# Designing a nanobody against an anti-sigma-B factor antagonist

An arginine on a loop stands out from an otherwise largely helical site on this target, an anti-sigma-B factor antagonist from Planctomycetota. The helices around it offer a mix of small, polar and hydrophobic side chains. Every structure and binding outcome here is computed, and none comes from a measurement.

Target sequence: MLPSGMEIDINTGVATCKIDLPEVTHLEMQEMVDECMSLMRNDNIRNFVFDLEAVEFLASSCIGALVSFLQDIEHVKGKIAIANCKDNVSFLFKVTRLDSVFAIYDDVDDAIASF

Starting nanobody: QVQLQESGGGLVQAGGSLTLSCAVSGLDFRKYIMGWFRQAPGKEREFVAAIIVSVGVTYYTDSVKGRFTISRDNAKNTVFLQMNSLKPEDTAVYYCAAGTLANLLNMYNSEGYDYWGQGTQVTVSS

A model of the two together, with the target as the first chain:
Amino acid sequence: MLPSGMEIDINTGVATCKIDLPEVTHLEMQEMVDECMSLMRNDNIRNFVFDLEAVEFLASSCIGALVSFLQDIEHVKGKIAIANCKDNVSFLFKVTRLDSVFAIYDDVDDAIASF
Amino acid sequence: QVQLQESGGGLVQAGGSLTLSCAVSGLDFRKYIMGWFRQAPGKEREFVAAIIVSVGVTYYTDSVKGRFTISRDNAKNTVFLQMNSLKPEDTAVYYCAAGTLANLLNMYNSEGYDYWGQGTQVTVSS
């Protein structure tokens, strides 16, 4: 298990997950998602924000892990929001058309307000 | 053992409809992109449609948009291609394919898919 490159702040039932890695690959994203799944299962957290401010590169395989998590969180009536995407990360969501599936915000405060 | 098995092909008149099915076993269906490709005699295999199984996002080649619909039934591990308003140009062997989301940006190319069915013939007569 890799050391977490993610800081989690839980406030008012929302987990804000700040990813502190400039490059995120499949392995790292899967471990981050597994941690969020534990919060969902064990601590009943249902609303998650992924703060991508530090992320310069997101491998396309990371989207698969996020899609799997979205499916699981929707089963418990939770929500996922994504915030602070740099242009190339935003472009990845757009070319895959997954910007129609994930709620994407300019900043974390807007994402939290959407819950 | 991964298996993809197409069915539902046949002979149909131009303007008619067919539904192709692809039954999938031996893999975790919800973690995959499922695609349909086709190959006419003497031509290269070409992309027709794809679906991200877990979230239902669909993709189509331009020539089938508005006529073909890809869908899935997660309970049955089955992908469908509803083909309406069929044209003689749609005549081909249709292949079902499965690829992981790691290859999402290659979904339009056969190289993005790791598993393939044997194909089912669709023939559209004038």
């Amino acid at each position: 298990m890799l050391p977490s490159g993610m800081e989690i702040d839980i406030n008012t039932g929302v987990a804000t997950c700040k990813i502190d890695l400039p490059e995120v690959t499949h392995l790292e994203m899967q471990e981050m998602v597994d941690e969020c799944m534990s919060l969902m299962r064990n601590d009943n957290i249902r609303n998650f924000v992924f703060d991508l401010e530090a992320v310069e590169f997101l491998a396309s395989s990371c989207i698969g892990a996020l899609v799997s998590f979205l499916q699981d969180i929707e089963h418990v009536k939770g929500k996922i929001a994504i915030a602070n995407c740099k242009d190339n990360v935003s472009f990845l969501f757009k070319v895959t058309r997954l910007d129609s599936v994930f709620a994407i915000y300019d900043d974390v405060d807007d994402a939290i307000a959407s819950f | 053992q991964v298996q993809l098995q197409e069915s539902g092909g046949g002979l149909v008149q131009a303007g008619g409809s067919l539904t192709l099915s692809c039954a999938v076993s031996g893999l975790d269906f919800r973690k995959y992109i499922m695609g349909w490709f086709r190959q006419a005699p003497g031509k290269e295999r070409e992309f027709v449609a794809a679906i991200i199984v877990s979230v239902g996002v669909t993709y189509y080649t331009d020539s089938v948009k508005g006529r073909f619909t890809i869908s899935r039934d997660n309970a049955k591990n089955t992908v469908f291609l509803q083909m309406n308003s069929l044209k003689p140009e749609d005549t081909a062997v249709y292949y079902c394919a499965a690829g992981t989301l790691a290859n999402l940006l290659n979904m339009y190319n056969s190289e993005g898919y790791d598993y393939w069915g044997q194909g089912t013939q669709v023939t559209v007569s004038s």

Numbering runs sequentially along each chain and follows no antibody scheme.

In the starting nanobody's CDR2, Ile52 rests on target Leu98, Ser54 on Gln71 and Val55 on Val101. Binder Thr58 makes a backbone hydrogen bond to target Arg97, while binder Tyr59 lies against target Thr96 and Arg97 and hydrogen bonds to the Thr96 backbone. In CDR3, Leu101 covers target Gly64, Leu104 meets target Ile63 and Thr96, and Leu105 meets target Ser60 and Leu92. Each variant is built on, and compared with, the best design so far, called the current lead.

## 1. I52M, V57D, A102Q

Together, I52M, V57D and A102Q are predicted to weaken binding. In the current lead, Ile52 sits on target Leu98, Val57 grazes the target around Arg97 and Leu98, and Ala102 brushes target Ser61. The variant cannot be placed reliably, so a cost for putting aspartate near hydrophobic side chains is only an inference.

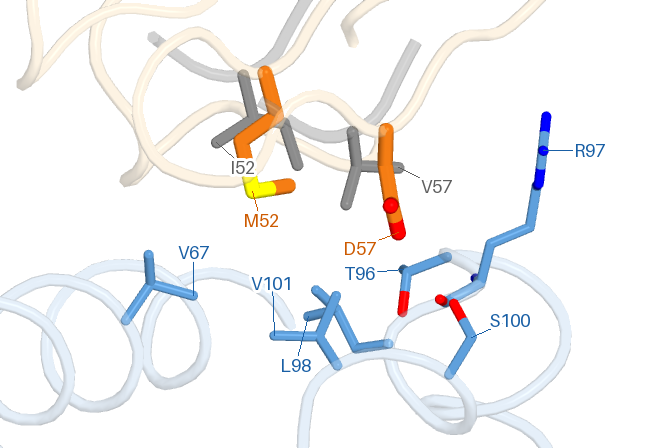
V57D and I52M (old side chains gray, new ones orange) are shown with target residues in blue, including Val67, Arg97, Leu98 and Val101. Here and below, any dashes link polar atoms that lie close in one sampled model; the text counts only contacts that most of the models share.

## 2. S54W, L104S

The pair S54W and L104S is expected to hurt. Tryptophan adds bulk where binder Ser54 meets target Gln71, and serine removes the hydrocarbon that binder Leu104 lays against target Ile63 and Thr96. Lost packing is a plausible cause, but the new contacts are uncertain.

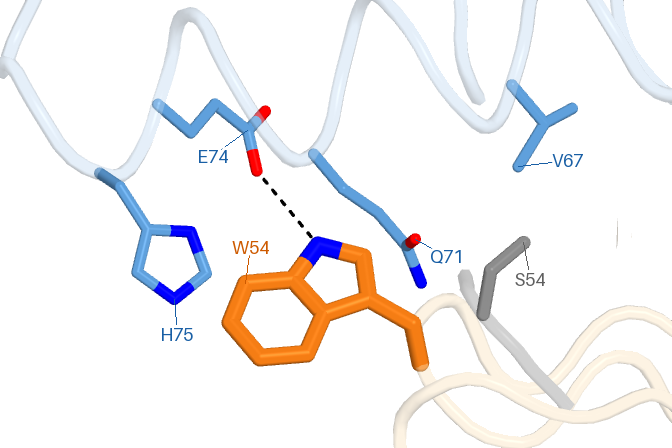
S54W is shown with target Val67, Gln71, Glu74 and His75.

## 3. I52L, T58Y

With I52L and T58Y, predicted binding is about unchanged, and neither is kept. Binder Leu52 leans on target Val67 instead of Leu98, exchanging one hydrophobic partner for another. Binder Tyr58 only skims target Arg97, without the earlier backbone hydrogen bond, which suggests that this bond is dispensable or its loss is offset.

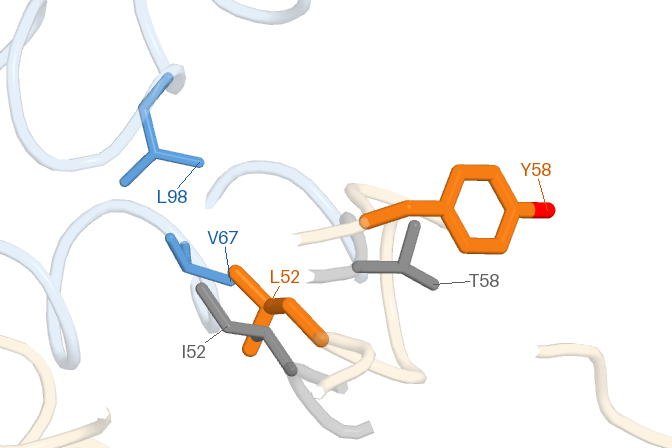
I52L and T58Y appear with target Val67 and Leu98.

## 4. S54N, L101S, L105W

A large drop in binding is predicted for S54N, L101S and L105W. The original side chains contact target Gln71, Gly64 and the Ser60/Leu92 patch, respectively, and the variant has no dependable placement. Glycine leaves a helix surface open for a neighbour to cover, which a small, polar serine may do less well than leucine.

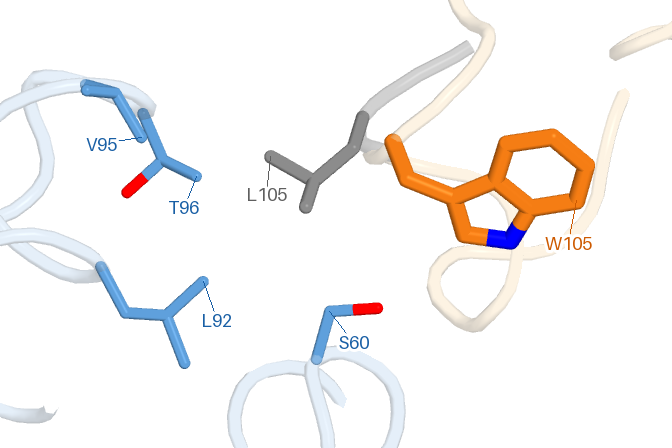
L105W, overlaid on the earlier design's pose, is shown with target Ser60, Leu92, Val95 and Thr96.

## 5. V57D, A102T, L104H

Combining V57D, A102T and L104H is expected to hurt badly. Binder Val57 and Ala102 touch the target only lightly, whereas Leu104 presses on target Ile63 and Thr96. All three replacements add polarity, which may be costly to bury, though no trustworthy complex is available to show it.

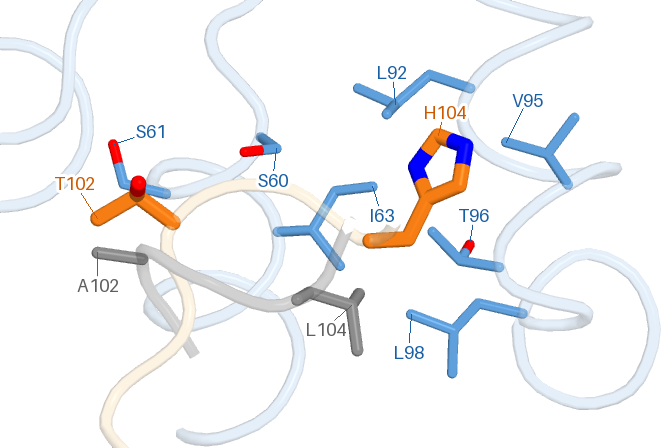
L104H and A102T are laid onto the earlier pose, with target residues including Ser61, Ile63 and Thr96.

## 6. R30D, V57A, Y59W

Binding is predicted to weaken with R30D, V57A and Y59W. Arg30 in CDR1 just reaches target Gln71, so of these binder residues only Tyr59 is firmly engaged. Tryptophan lacks the hydroxyl that probably bonds to the target Thr96 backbone, but where it settles is unresolved.

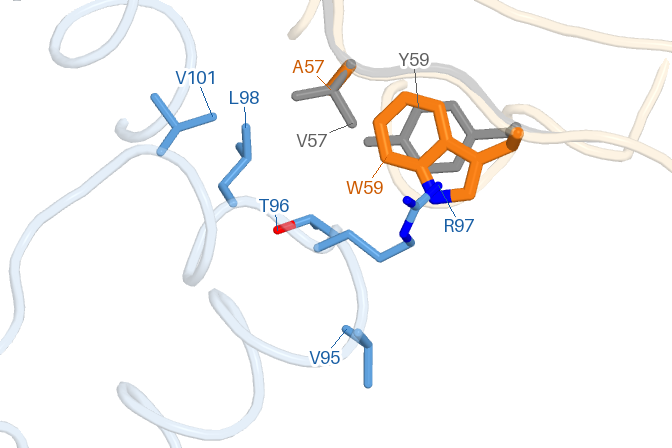
Y59W and V57A are superposed on the earlier pose beside target Thr96, Arg97 and Leu98.

## 7. I52S, S54H, T58Q

The replacements I52S, S54H and T58Q are predicted to weaken binding sharply. They alter the CDR2 residues facing target Leu98, Gln71 and Arg97 all at once, and no clear binding mode remains. Since leucine is tolerated at binder position 52 in variant 3, serine may offer too little hydrophobic surface.

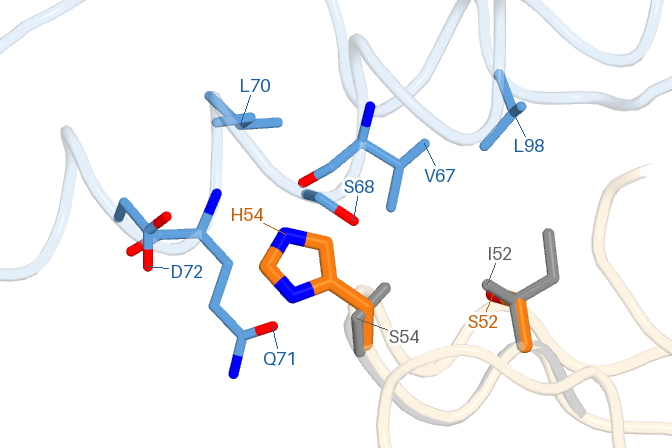
S54H and I52S, placed on the earlier pose, appear with target Val67, Gln71 and Leu98.

## 8. R30A, T58S, L105W

Introducing R30A, T58S and L105W is expected to hurt. The old residues brush target Gln71, bond to Arg97 and cover Ser60 and Leu92, respectively, while the new contacts cannot be assigned. Both variants carrying binder Trp105 lose ground, hinting that its ring is too bulky, although neither tests it alone.

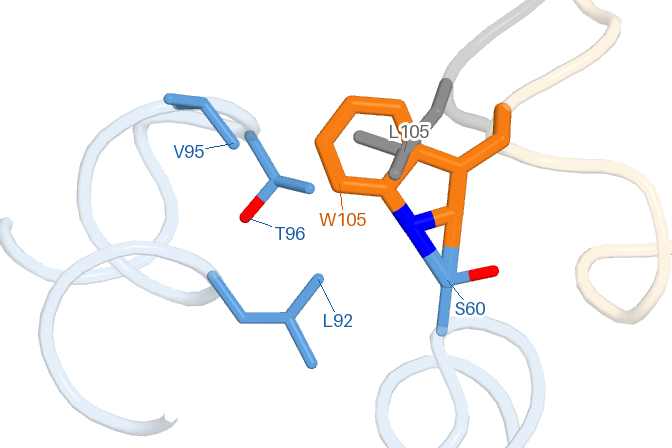
L105W is drawn beside target Ser60, Leu92, Val95 and Thr96.

## 9. S54Q, V55L, L104Y

Weaker binding is predicted for S54Q, V55L and L104Y. Each enlarges a side chain already in contact with the target, at Gln71, Val101 and Ile63/Thr96, respectively. Crowding is possible, but the modelled arrangement is too uncertain to locate it.

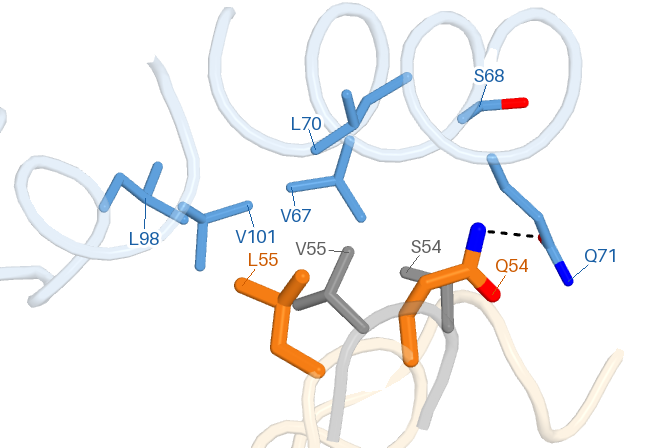
V55L and S54Q appear with target residues including Leu70, Gln71 and Val101.

## 10. Y59R, L101I, A102I

The set Y59R, L101I and A102I is expected to hurt, and it yields no reliable complex. Arginine replaces the binder ring lying against target Thr96 and Arg97, and might repel the latter. The isoleucines add branching close to the binder backbone opposite target Gly64 and Ser61, with unknown effect.

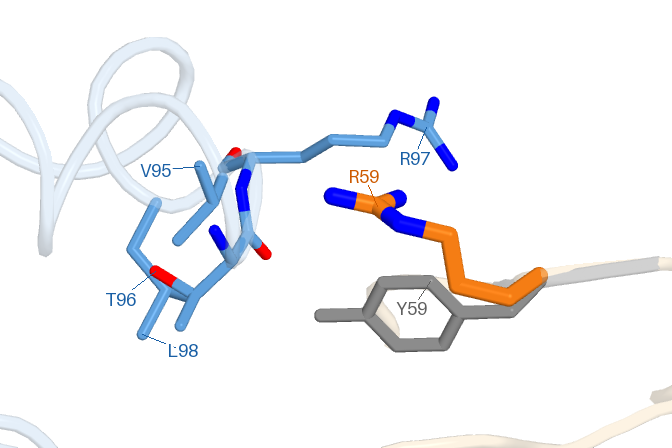
Y59R is overlaid on the earlier pose with target Val95, Thr96, Arg97 and Leu98.

## 11. R30K, I52V, L104Y

Taken together, R30K, I52V and L104Y are predicted to weaken binding. The first two are conservative changes near target Gln71 and Leu98, while tyrosine brings a broad ring to where leucine meets target Ile63 and Thr96. As in variant 9, it may fit poorly, but the new geometry is unclear.

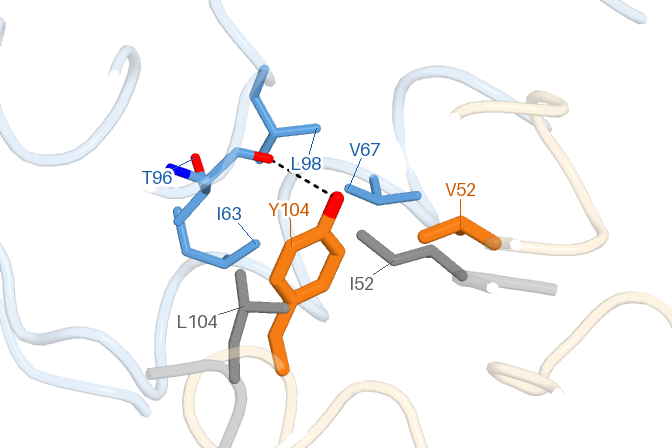
L104Y and I52V are shown with target Ile63, Val67, Thr96 and Leu98.

## 12. R30G, S54F, A102Y

The replacements R30G, S54F and A102Y are predicted to strengthen binding greatly, and this variant becomes the current lead. Where serine met only target Gln71, binder Phe54 spreads across Leu70, Gln71 and Glu74. Where alanine grazed target Ser61, binder Tyr102 covers His26, Ser61, Gly64 and Ala65, whose smaller members probably leave room for a flat ring.

Binder Gly30 stays in faint contact with target Gln71. Its neighbour Lys31 now lies against that glutamine, hydrogen bonds to target Ser68 and forms a salt bridge with target Asp72. Binder Leu104 loses its packing on target Thr96. The gain belongs to the three replacements jointly.

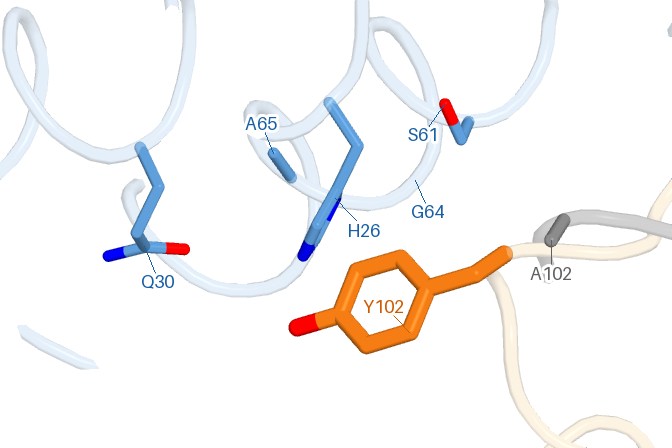
A102Y is shown with target His26, Gln30, Ser61, Gly64 and Ala65.

## 13. N106E, S110A

Adding N106E and S110A is expected to help, and both are carried forward. Neither CDR3 position holds a lasting contact with the target before or after, so the contacts do not explain the gain.

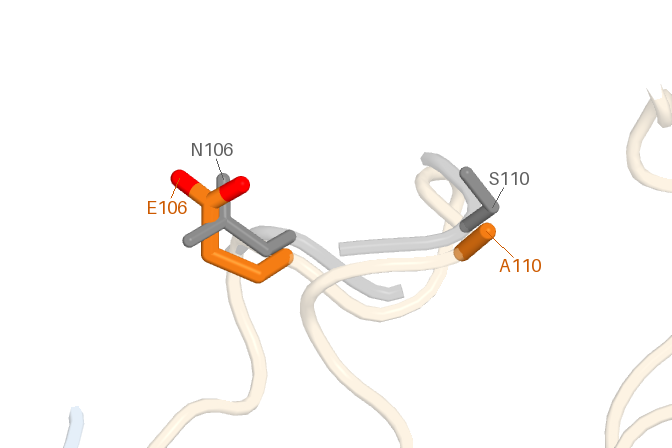
N106E and S110A are shown with no target residue near enough to draw.

## 14. G30L, V57Y, L105A

Binding is predicted to fall steeply with G30L, V57Y and L105A. Binder Gly30 and Val57, which merely skirt target Gln71 and the Arg97 region, both grow, while the leucine resting on target Ser60 is cut short. Crowding, lost packing or a changed CDR1 shape could each contribute, and the variant's placement is too doubtful to distinguish them.

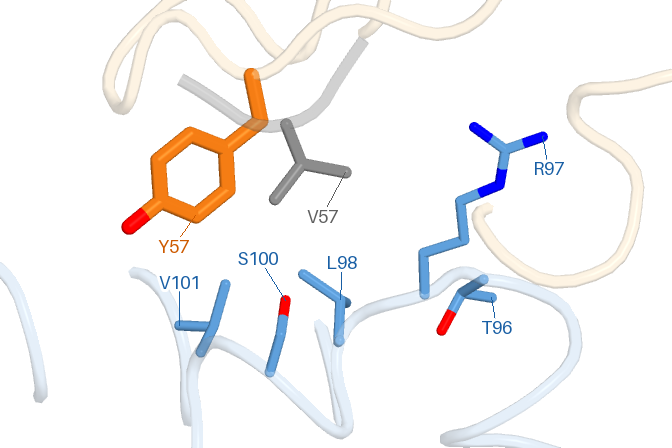
V57Y appears with target Thr96, Arg97, Leu98, Ser100 and Val101.

## 15. G30H, K31Y

The CDR1 pair G30H and K31Y is expected to hurt severely. Binder His30, like glycine, hardly engages target Gln71. Binder Tyr31 still lies against target Ser68 and Gln71, but the hydrogen bond to Ser68 disappears and the salt bridge with Asp72 becomes a hydrogen bond. Losing the charge pair is a likely cause, although losing glycine's flexibility may also matter.

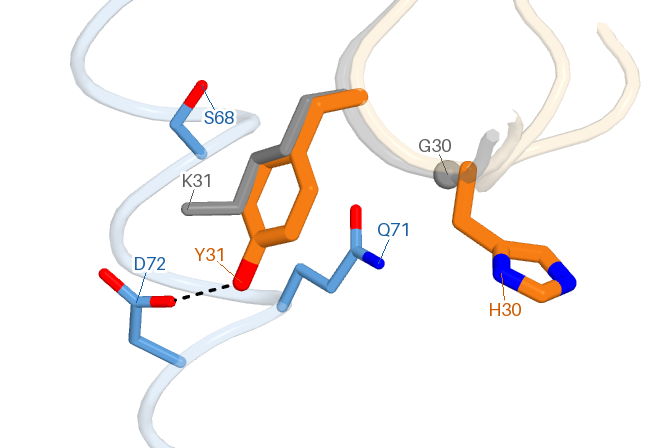
K31Y and G30H are drawn with target Ser68, Gln71 and Asp72.

## 16. G99I, N103D, L104I

With G99I, N103D and L104I, binding is predicted to strengthen, and all three join the current lead. Binder Leu104 has only glancing contacts by this stage, whereas Ile104 settles against target Ser60 and Thr96. Binder Leu101 also gains contact with target Ser68. Isoleucine may supply a better shape while staying aliphatic. Binder positions 99 and 103 make no persistent target contact in either form, but could act through the loop's conformation.

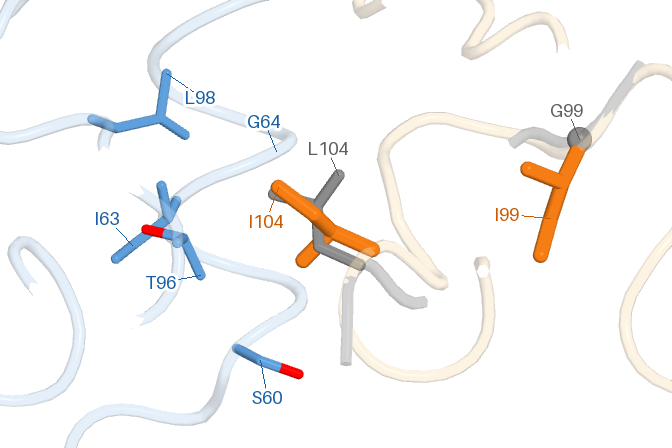
L104I and G99I appear with target Ser60, Ile63, Gly64, Thr96 and Leu98.

## 17. L105M, N109I

Making L105M and N109I leaves expected binding much the same, so the current lead stands. Binder Met105 rests on target Ser60 as leucine does, consistent with their similar size and hydrophobicity. Binder position 109 has no regular target partner either way.

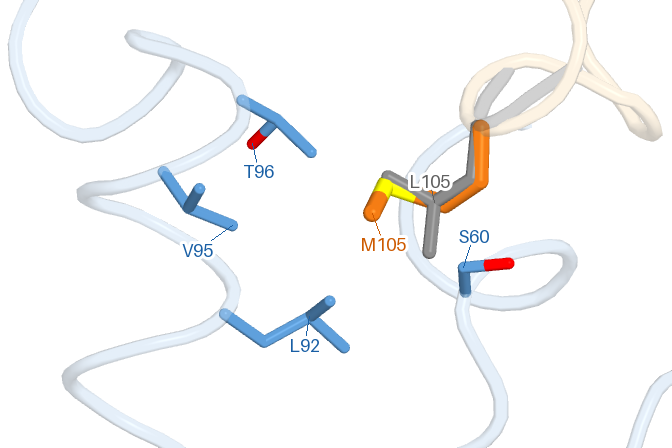
L105M is shown with target Ser60, Leu92, Val95 and Thr96.

## The resulting design

The best design is variant 16, which carries R30G, S54F, G99I, A102Y, N103D, L104I, N106E and S110A. It is predicted to bind far more strongly than the start, with a confidently modelled interface.

Final sequence: QVQLQESGGGLVQAGGSLTLSCAVSGLDFGKYIMGWFRQAPGKEREFVAAIIVFVGVTYYTDSVKGRFTISRDNAKNTVFLQMNSLKPEDTAVYYCAAITLYDILEMYNAEGYDYWGQGTQVTVSS

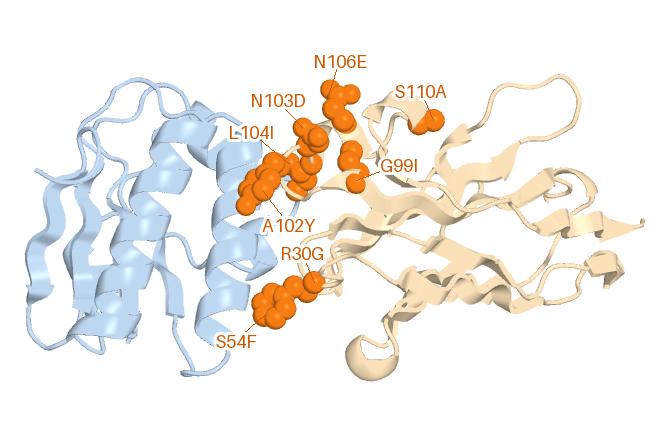
The whole final complex shows the target in pale blue and the binder in pale orange, with side chains that differ from the start as orange spheres.

## What this target wants from a binder

Along the target's helices, the predictions favor aromatic cover and a charge pair. Binder Phe54 lies over target Leu70, Gln71 and Glu74, and binder Tyr102 over target His26, Gly64 and Ala65. Binder Lys31, with a glycine before it, pairs with target Asp72. These features arrive together, so their separate worth is unknown.

Around target Arg97, the favored binder keeps aliphatic Ile52, Val55 and Val57, along with Tyr59 for its hydrogen bond to the target Thr96 backbone. In CDR3, it uses medium-sized hydrophobic side chains: Leu101 over target Gly64, Val67 and Ser68, Ile104 against target Ser60 and Thr96, and leucine or methionine at 105.

The predictions disfavor combinations that put serine at binder position 52 or 101, aspartate at 57, a polar or aromatic residue at 104, or tryptophan or alanine at 105, as well as those that replace Lys31 or Tyr59. None of these replacements is tested alone, so each is a reason for caution rather than a firm rule.